Nanobody variants against the UPF0738 protein AZI98_06620

A serine set between two aspartates, just past the end of a strand, marked the binding site on the UPF0738 protein AZI98_06620 from Bacillaceae. The site also took in hydrophobic strand residues and an asparagine-rich stretch of helix and loop. Every statement about binding here rests on a computed assessment of a predicted structure, and nothing was measured.

Target sequence: MKKRIKVLAVSKTEGKLLLETEHVHDAGNLAAKGQMLVDSDQFSFIYILDNGEDFFYIDLSSDIWPHLKEAKNEELPVYAKVGEKEILLTQFHEELEFLLENIKGNANYGEEMEKMVESVFY

Starting nanobody: QLQLVESGGGLVQAGGSLRLSCTASGSSYFMGWFRQGPGKEREFVAYINILLGNTYYADSVKGRFTISRDNAKNTLYLQMNSLKSEDTAVYYCAAGNDIDFKFGVWGKGTRVTVSS

Folding the sequences together gives this model.
């Protein structure tokens, strides 16, 4: 089972985008892995956190994609608040851009995913 | 964008060996090999999960084929031993970044012909 972390709120404060996440058990020592995946069935991107034993997956669902586009355009660093800790999501824009380029014009990810990505990010 | 280029296909006698290579232009979550024989549908051969390191094989190739990866060269290999005429096919490299193992990117393929 994926240890999936839902984003509950997104805020833009001076200089950064902050993703506030749901409560996560065993969240100590979480660090950004600098890697992102696609979940085309759920229309989301997944950012990977690592605590040395397990991976945890921040679920960047399509409802927050406009915020991600805005942060990319403004070159804002993206942070996730997990418990009491704010974690800089390293390589965020580079990884997202890589995935967007792979999905654009590529029906293998599913027509709906392709169209949603194009409508929001392009 | 991620691109995959296969090489290493050719003509080989039954019982022989061949190693296929696939060079990727970027990172991925998993990579694998598929094949399509004459008049047949494309079928799964093997894949490797890059993040976790796990490997998986189709029953028809278990014990004969070995999938491996050179992370420094970003290259996937398929070592094919004890080849049979039924292994004759175009072999495709595939990769994906989808958590549900959907292969979003495919190479053009490399032909393997096994003669009796």
């Amino acid at each position: 089972m994926k240890k999936r972390i839902k984003v509950l709120a997104v805020s833009k404060t001076e200089g950064k985008l902050l993703l506030e996440t749901e409560h996560v058990h065993d969240a100590g020592n979480l660090a950004a892995k600098g890697q992102m995946l696609v979940d085309s069935d759920q229309f989301s991107f997944i950012y990977i956190l690592d605590n040395g034993e397990d991976f945890f997956y921040i679920d960047l669902s399509s409802d927050i994609w406009p915020h991600l586009k805005e942060a990319k355009n403004e070159e804002l660093p993206v942070y996730a608040k997990v418990g009491e800790k704010e974690i800089l999501l390293t390589q965020f824009h580079e990884e997202l851009e890589f995935l967007l380029e792979n999905i654009k014009g590529n029906a293998n990810y599913g027509e709906e995913m392709e169209k949603m990505v194009e409508s929001v990010f392009y | 964008q991620l691109q995959l280029v296969e090489s290493g296909g050719g003509l080989v006698q039954a019982g022989g060996s061949l190693r296929l290579s696939c060079t990727a232009s970027g990172s991925s979550y998993f990579m694998g090999w598929f094949r399509q024989g004459p008049g047949k549908e494309r079928e799964f051969v093997a894949y490797i999960n890059i993040l976790l390191g796990n490997t998986y094989y189709a029953d028809s190739v278990k014990g004969r084929f070995t999938i491996s990866r050179d992370n420094a060269k970003n290259t996937l290999y398929l070592q094919m031993n004890s080849l049979k005429s039924e292994d004759t096919a175009v072999y495709y490299c595939a990769a994906g970044n989808d958590i549900d193992f959907k292969f979003g990117v495919w190479g053009k393929g490399t032909r393997v012909t096994v003669s009796s």

Residues are numbered sequentially along each chain, without an antibody scheme. In the starting model, Asn97 and Ile99 of the nanobody's CDR3 loop paired backbone to backbone with target Val38, while binder Asp98 and Lys102 hydrogen-bonded to the serine, Ser40. Tyr29 in CDR1 lay against target Leu37, and Leu51 and Leu52 in CDR2 against target Phe55. Each step made one mutation in the incumbent, the best design so far, and was compared with it.

The first step, S27V, made the modelled interface deteriorate. Ser27 in CDR1 had only grazed target Phe98, and the valine variant could not be placed reliably on the target. So faint a contact did not explain the loss.

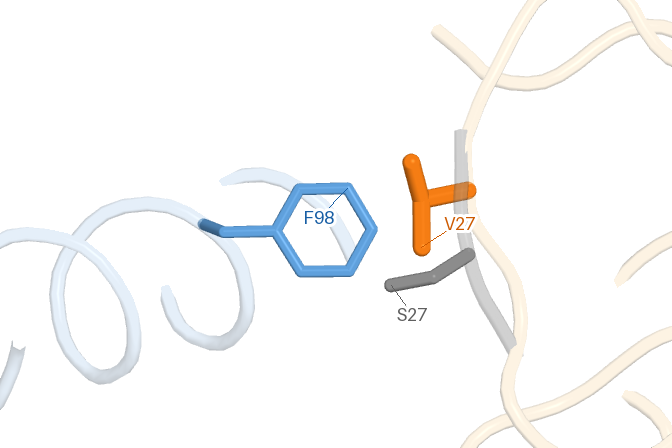
S27V beside target Phe98, with the old side chain in gray, the new one in orange and target residues in blue. The close-ups each come from a single predicted structure, whose polar contacts are dashed; only those that persist from model to model count as bonds in the text.

K102I was also expected to hurt. Besides its hydrogen bond to target Ser40, the lysine had formed a salt bridge with target Asp41. Isoleucine's side chain can do neither, which was a plausible cause, although the variant gave no dependable pose to inspect.

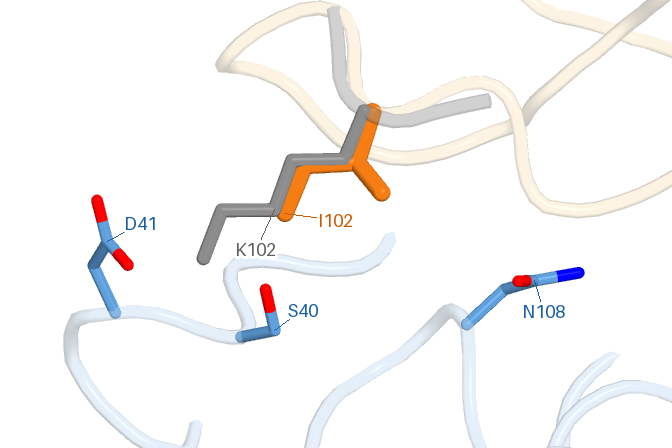
K102I with target Ser40, Asp41 and Asn108.

With G104N, the modelled interface improved greatly, and the variant became the incumbent. This CDR3 glycine had used its backbone to hydrogen-bond to target Asn106 and Asn108. Asparagine kept those bonds, added one to the backbone of Asn108 and rested against target Tyr109, apparently filling unused space with a suitably polar group.

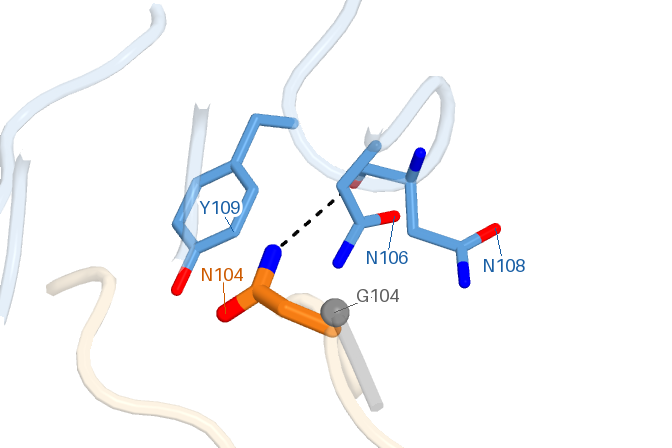
G104N with target Asn106, Asn108 and Tyr109.

Next door, V105H was expected to help and was carried forward too. Valine had merely brushed target Asn106, whereas histidine lay against target Asn102 and Tyr109 and hydrogen-bonded to the tyrosine. A flat ring with polar nitrogens probably suited this mix of amide and aromatic neighbors.

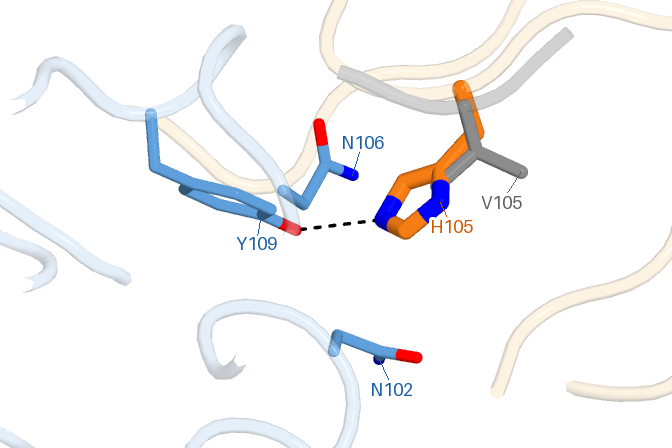
V105H with target Asn102, Asn106 and Tyr109.

The modelled interface deteriorated with L51S. Leucine had nestled against target Lys33, Ile48 and Phe55, and serine exchanged that packing for a hydrogen bond to target Gln35. Binder Ile99 gained contact with target Ile46 and Tyr57, but the lost hydrophobic burial seemed to matter more.

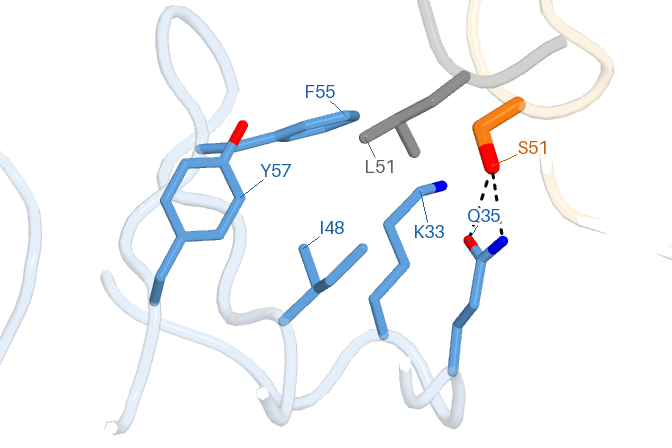
L51S among target Lys33, Gln35, Ile48, Phe55 and Tyr57.

D100G left the predicted interface about level and was not kept. Glycine removed a negative charge near target Asp39 and Asp41 but made no stable contact itself, and binder Asn97 lost a hydrogen bond to target Tyr109. Any relief from repulsion may have been offset by that loss or by a looser loop.

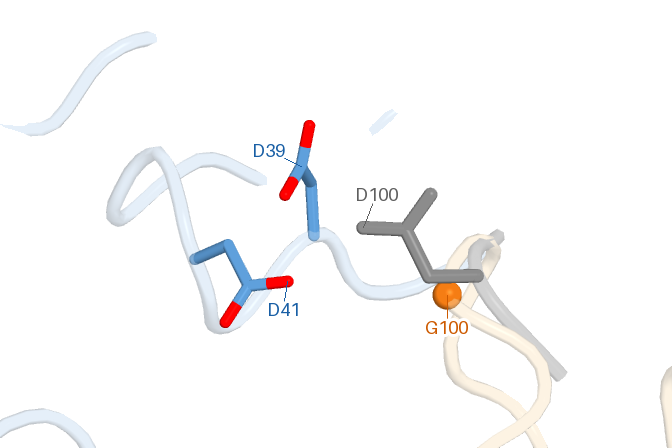
D100G near target Asp39 and Asp41.

L51D was expected to hurt. Like serine, aspartate hydrogen-bonded to target Gln35 and gave up the leucine's packing, and this time binder Leu52 also came away from target Phe55. Although binder Ile99 reached target Tyr57, a carboxylate seemed a poor match for this largely nonpolar patch.

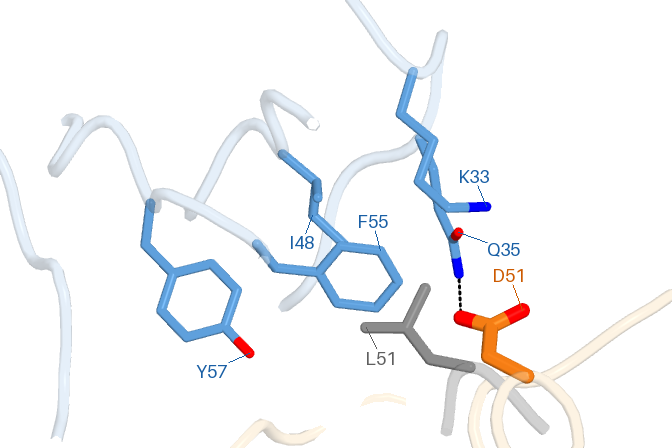
L51D among target Lys33, Gln35, Ile48, Phe55 and Tyr57.

D98A caused a large deterioration in the modelled interface. Despite lying near the like charge of target Asp39, the aspartate had hydrogen-bonded to both the side chain and backbone of target Ser40. Alanine only skimmed target Val38, and the bond from binder Asn97 to target Tyr109 disappeared. The hold on Ser40 appeared to far outweigh any repulsion.

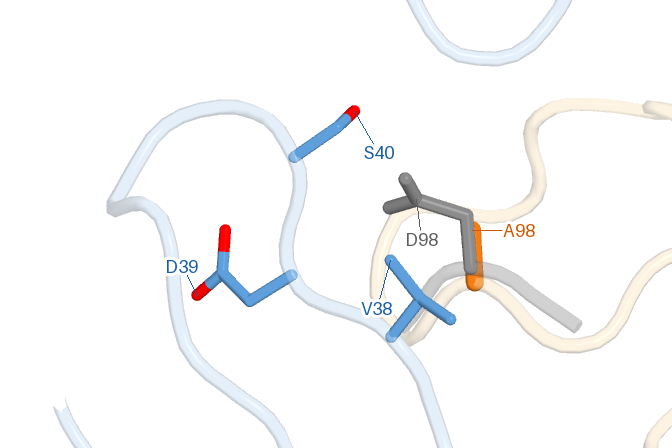
D98A with target Val38, Asp39 and Ser40.

L51H was expected to hurt badly. Histidine also bonded to target Gln35 in place of packing against Lys33, Ile48 and Phe55. All three polar replacements thus pointed to a need for hydrophobic contact here, though the contacts did not show why histidine fared worst.

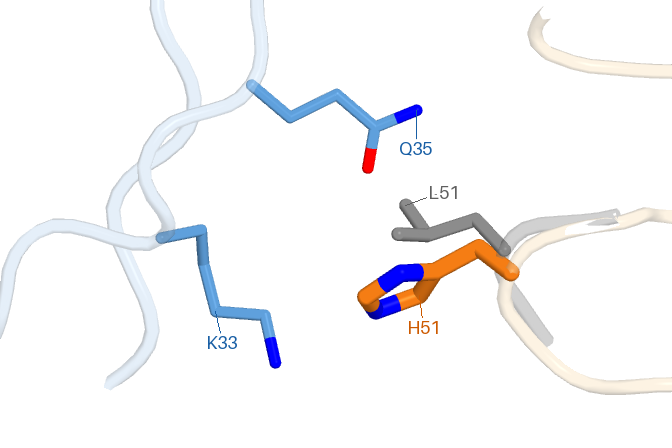
L51H near target Lys33 and Gln35, with the old binder laid onto the new pose.

F103W improved the modelled interface and joined the incumbent. Both rings made only glancing contact with target Asn108, so direct packing did not account for the gain. Binder Asp100 acquired a hydrogen bond to the backbone of target Asp41, which suggested that the larger ring might have altered how CDR3 sat.

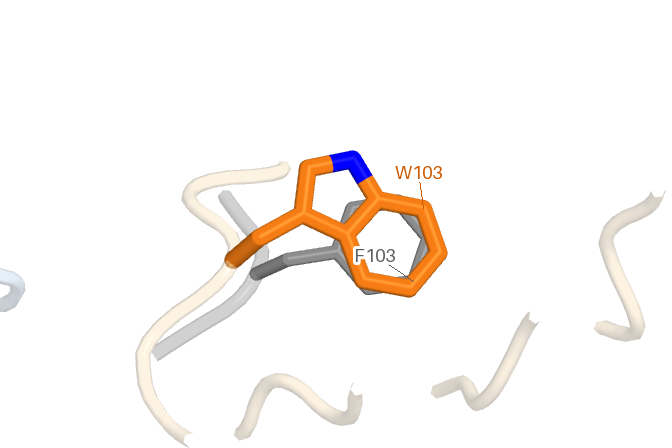
F103W, with no target residue near enough to be drawn.

Under N104R, the modelled interface deteriorated. Arginine retained the asparagine's contacts, added packing against target Asn108 and reached target Ser40 with a hydrogen bond. Elsewhere binder Ile99 gained packing, but binder Asn97 and Asp100 lost their hydrogen bonds to target Tyr109 and Asp41, respectively. The long side chain may have made its gains at the expense of the surrounding loop.

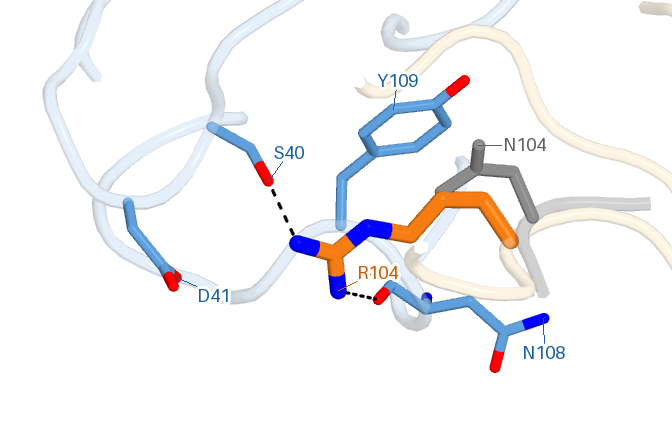
N104R with target Ser40, Asp41, Asn108 and Tyr109.

K102G was expected to hurt severely, and the variant had no trustworthy pose. Glycine removed the side chain that had engaged target Ser40 and Asp41. It may also have made CDR3 more flexible, which could have compounded the loss.

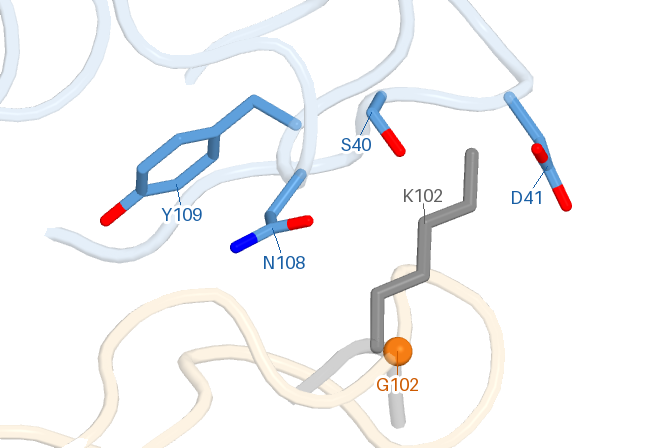
K102G laid onto the earlier design's pose, with target Ser40, Asp41, Asn108 and Tyr109.

K102L likewise made the modelled interface deteriorate. Leucine lay at the fringe of target Ser40 and Asn108 without the lysine's hydrogen bond or salt bridge, and binder Asp100 lost its bond to the backbone of target Asp41. Together with isoleucine and glycine, this implied that the position depended on lysine's charged tip.

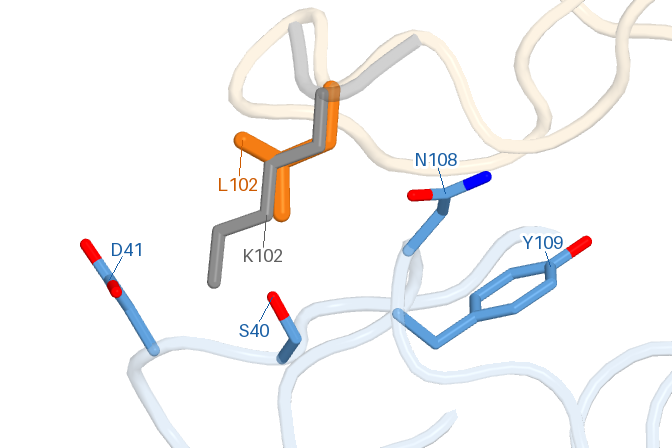
K102L with target Ser40, Asp41, Asn108 and Tyr109.

L52R made little predicted difference, so the incumbent stood. Arginine preserved the leucine's contact with target Phe55 and added a salt bridge to target Asp54 and a hydrogen bond to target Tyr57. The cost of desolvating and ordering a long charged chain, along with contacts lost by binder Asp98 and Asp100, may have cancelled the benefit.

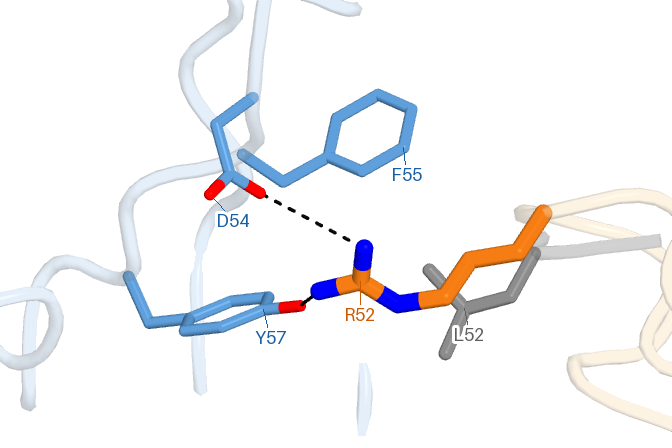
L52R with target Asp54, Phe55 and Tyr57.

G26Y was expected neither to help nor to hurt and was set aside. Where the CDR1 glycine had scarcely met target Phe98, tyrosine leaned on that ring and hydrogen-bonded to target Glu95. Binder Gln1 and Asp100, however, lost hydrogen bonds to target Asn106 and Asp41, respectively, in what looked like an even trade.

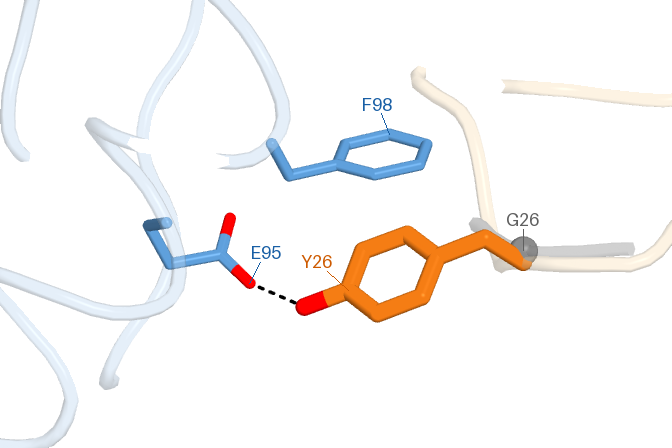
G26Y with target Glu95 and Phe98.

After I99V, the modelled interface was essentially unchanged, and isoleucine stayed. Valine made the same contacts with target Met1, Leu37 and Asp39 and kept the backbone pairing with target Val38. Both side chains are hydrophobic and beta-branched, and the extra carbon seemed dispensable.

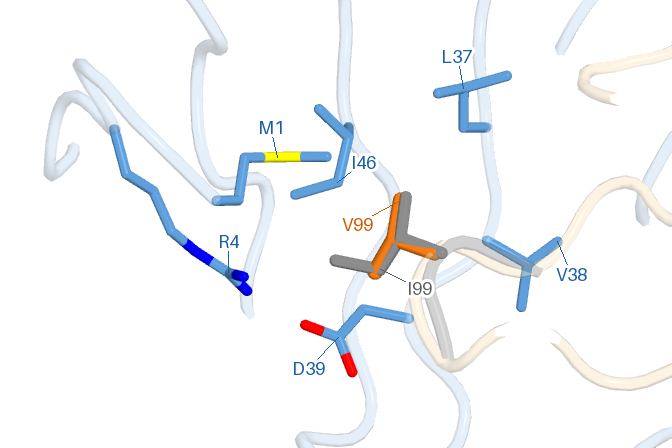
I99V among target Met1, Arg4, Leu37, Val38, Asp39 and Ile46.

N104L was expected to hurt. Leucine kept the bonds made by the residue's own backbone and sat against target Asn108 and Tyr109, but could not replace the amide's hydrogen bond to the Asn108 backbone. As with arginine, binder Asn97 and Asp100 lost hydrogen bonds. Asparagine's advantage therefore probably lay in being both compact and polar.

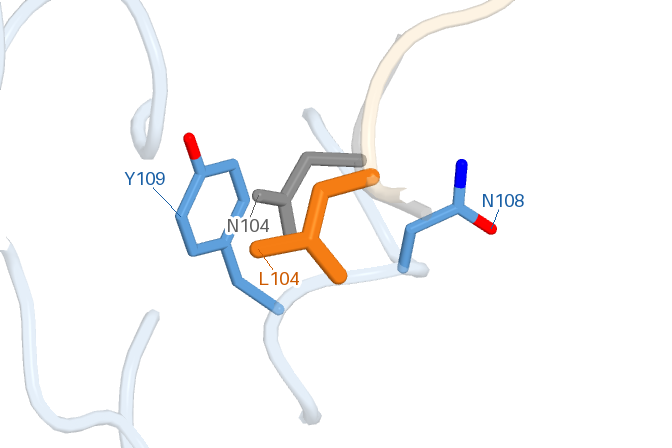
N104L with target Asn108 and Tyr109.

The modelled interface deteriorated with G26V. Valine made fuller contact with target Phe98 than glycine had, but binder Gln1 lost hydrogen bonds to target Asn106 and the Lys104 backbone, and binder Asp98 drew away from target Val38. Like tyrosine, valine may have disturbed the nanobody's N terminus, here with no new hydrogen bond to compensate.

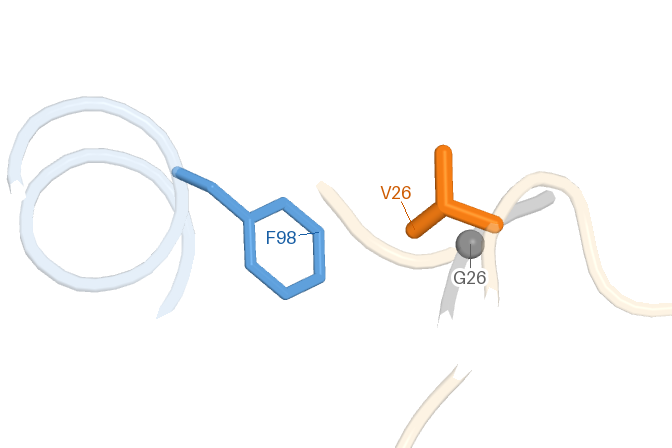
G26V beside target Phe98.

The best design overall carried F103W, G104N and V105H. Its interface was confidently modelled and greatly improved over the start.

Final nanobody: QLQLVESGGGLVQAGGSLRLSCTASGSSYFMGWFRQGPGKEREFVAYINILLGNTYYADSVKGRFTISRDNAKNTLYLQMNSLKSEDTAVYYCAAGNDIDFKWNHWGKGTRVTVSS

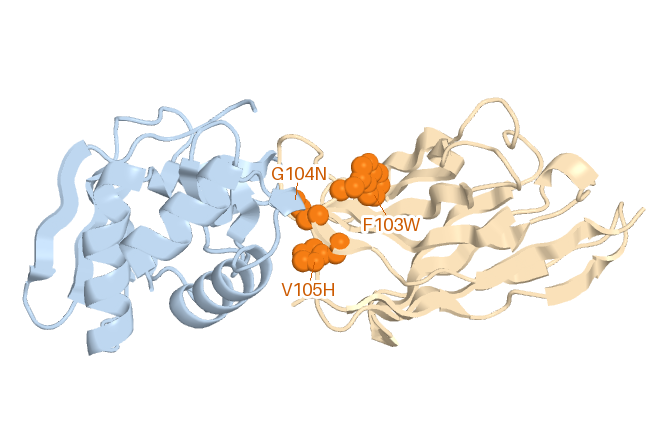
The final complex, with the target in pale blue, the binder in pale orange and the side chains that differ from the start as orange spheres.

Taken together, the predictions favored a binder whose CDR3 paired with the backbone of target Val38 and made specific polar contacts nearby. That meant aspartate at binder position 98 to hold target Ser40, and lysine at 102 to span Ser40 and Asp41. Around target Tyr109 they favored a compact amide at binder position 104 and histidine at 105. Tryptophan was preferred to phenylalanine at 103, for reasons that remained unclear. In CDR2, position 51 called for a hydrophobic side chain such as leucine against target Lys33, Ile48 and Phe55.

The models tolerated binder Val99, Gly100, Arg52 and Tyr26 without rewarding them, so added contacts alone were a poor guide. They argued against polar residues at binder position 51, removing the carboxylate at 98 or the charge at 102, arginine or leucine at 104, and valine at 26 or 27.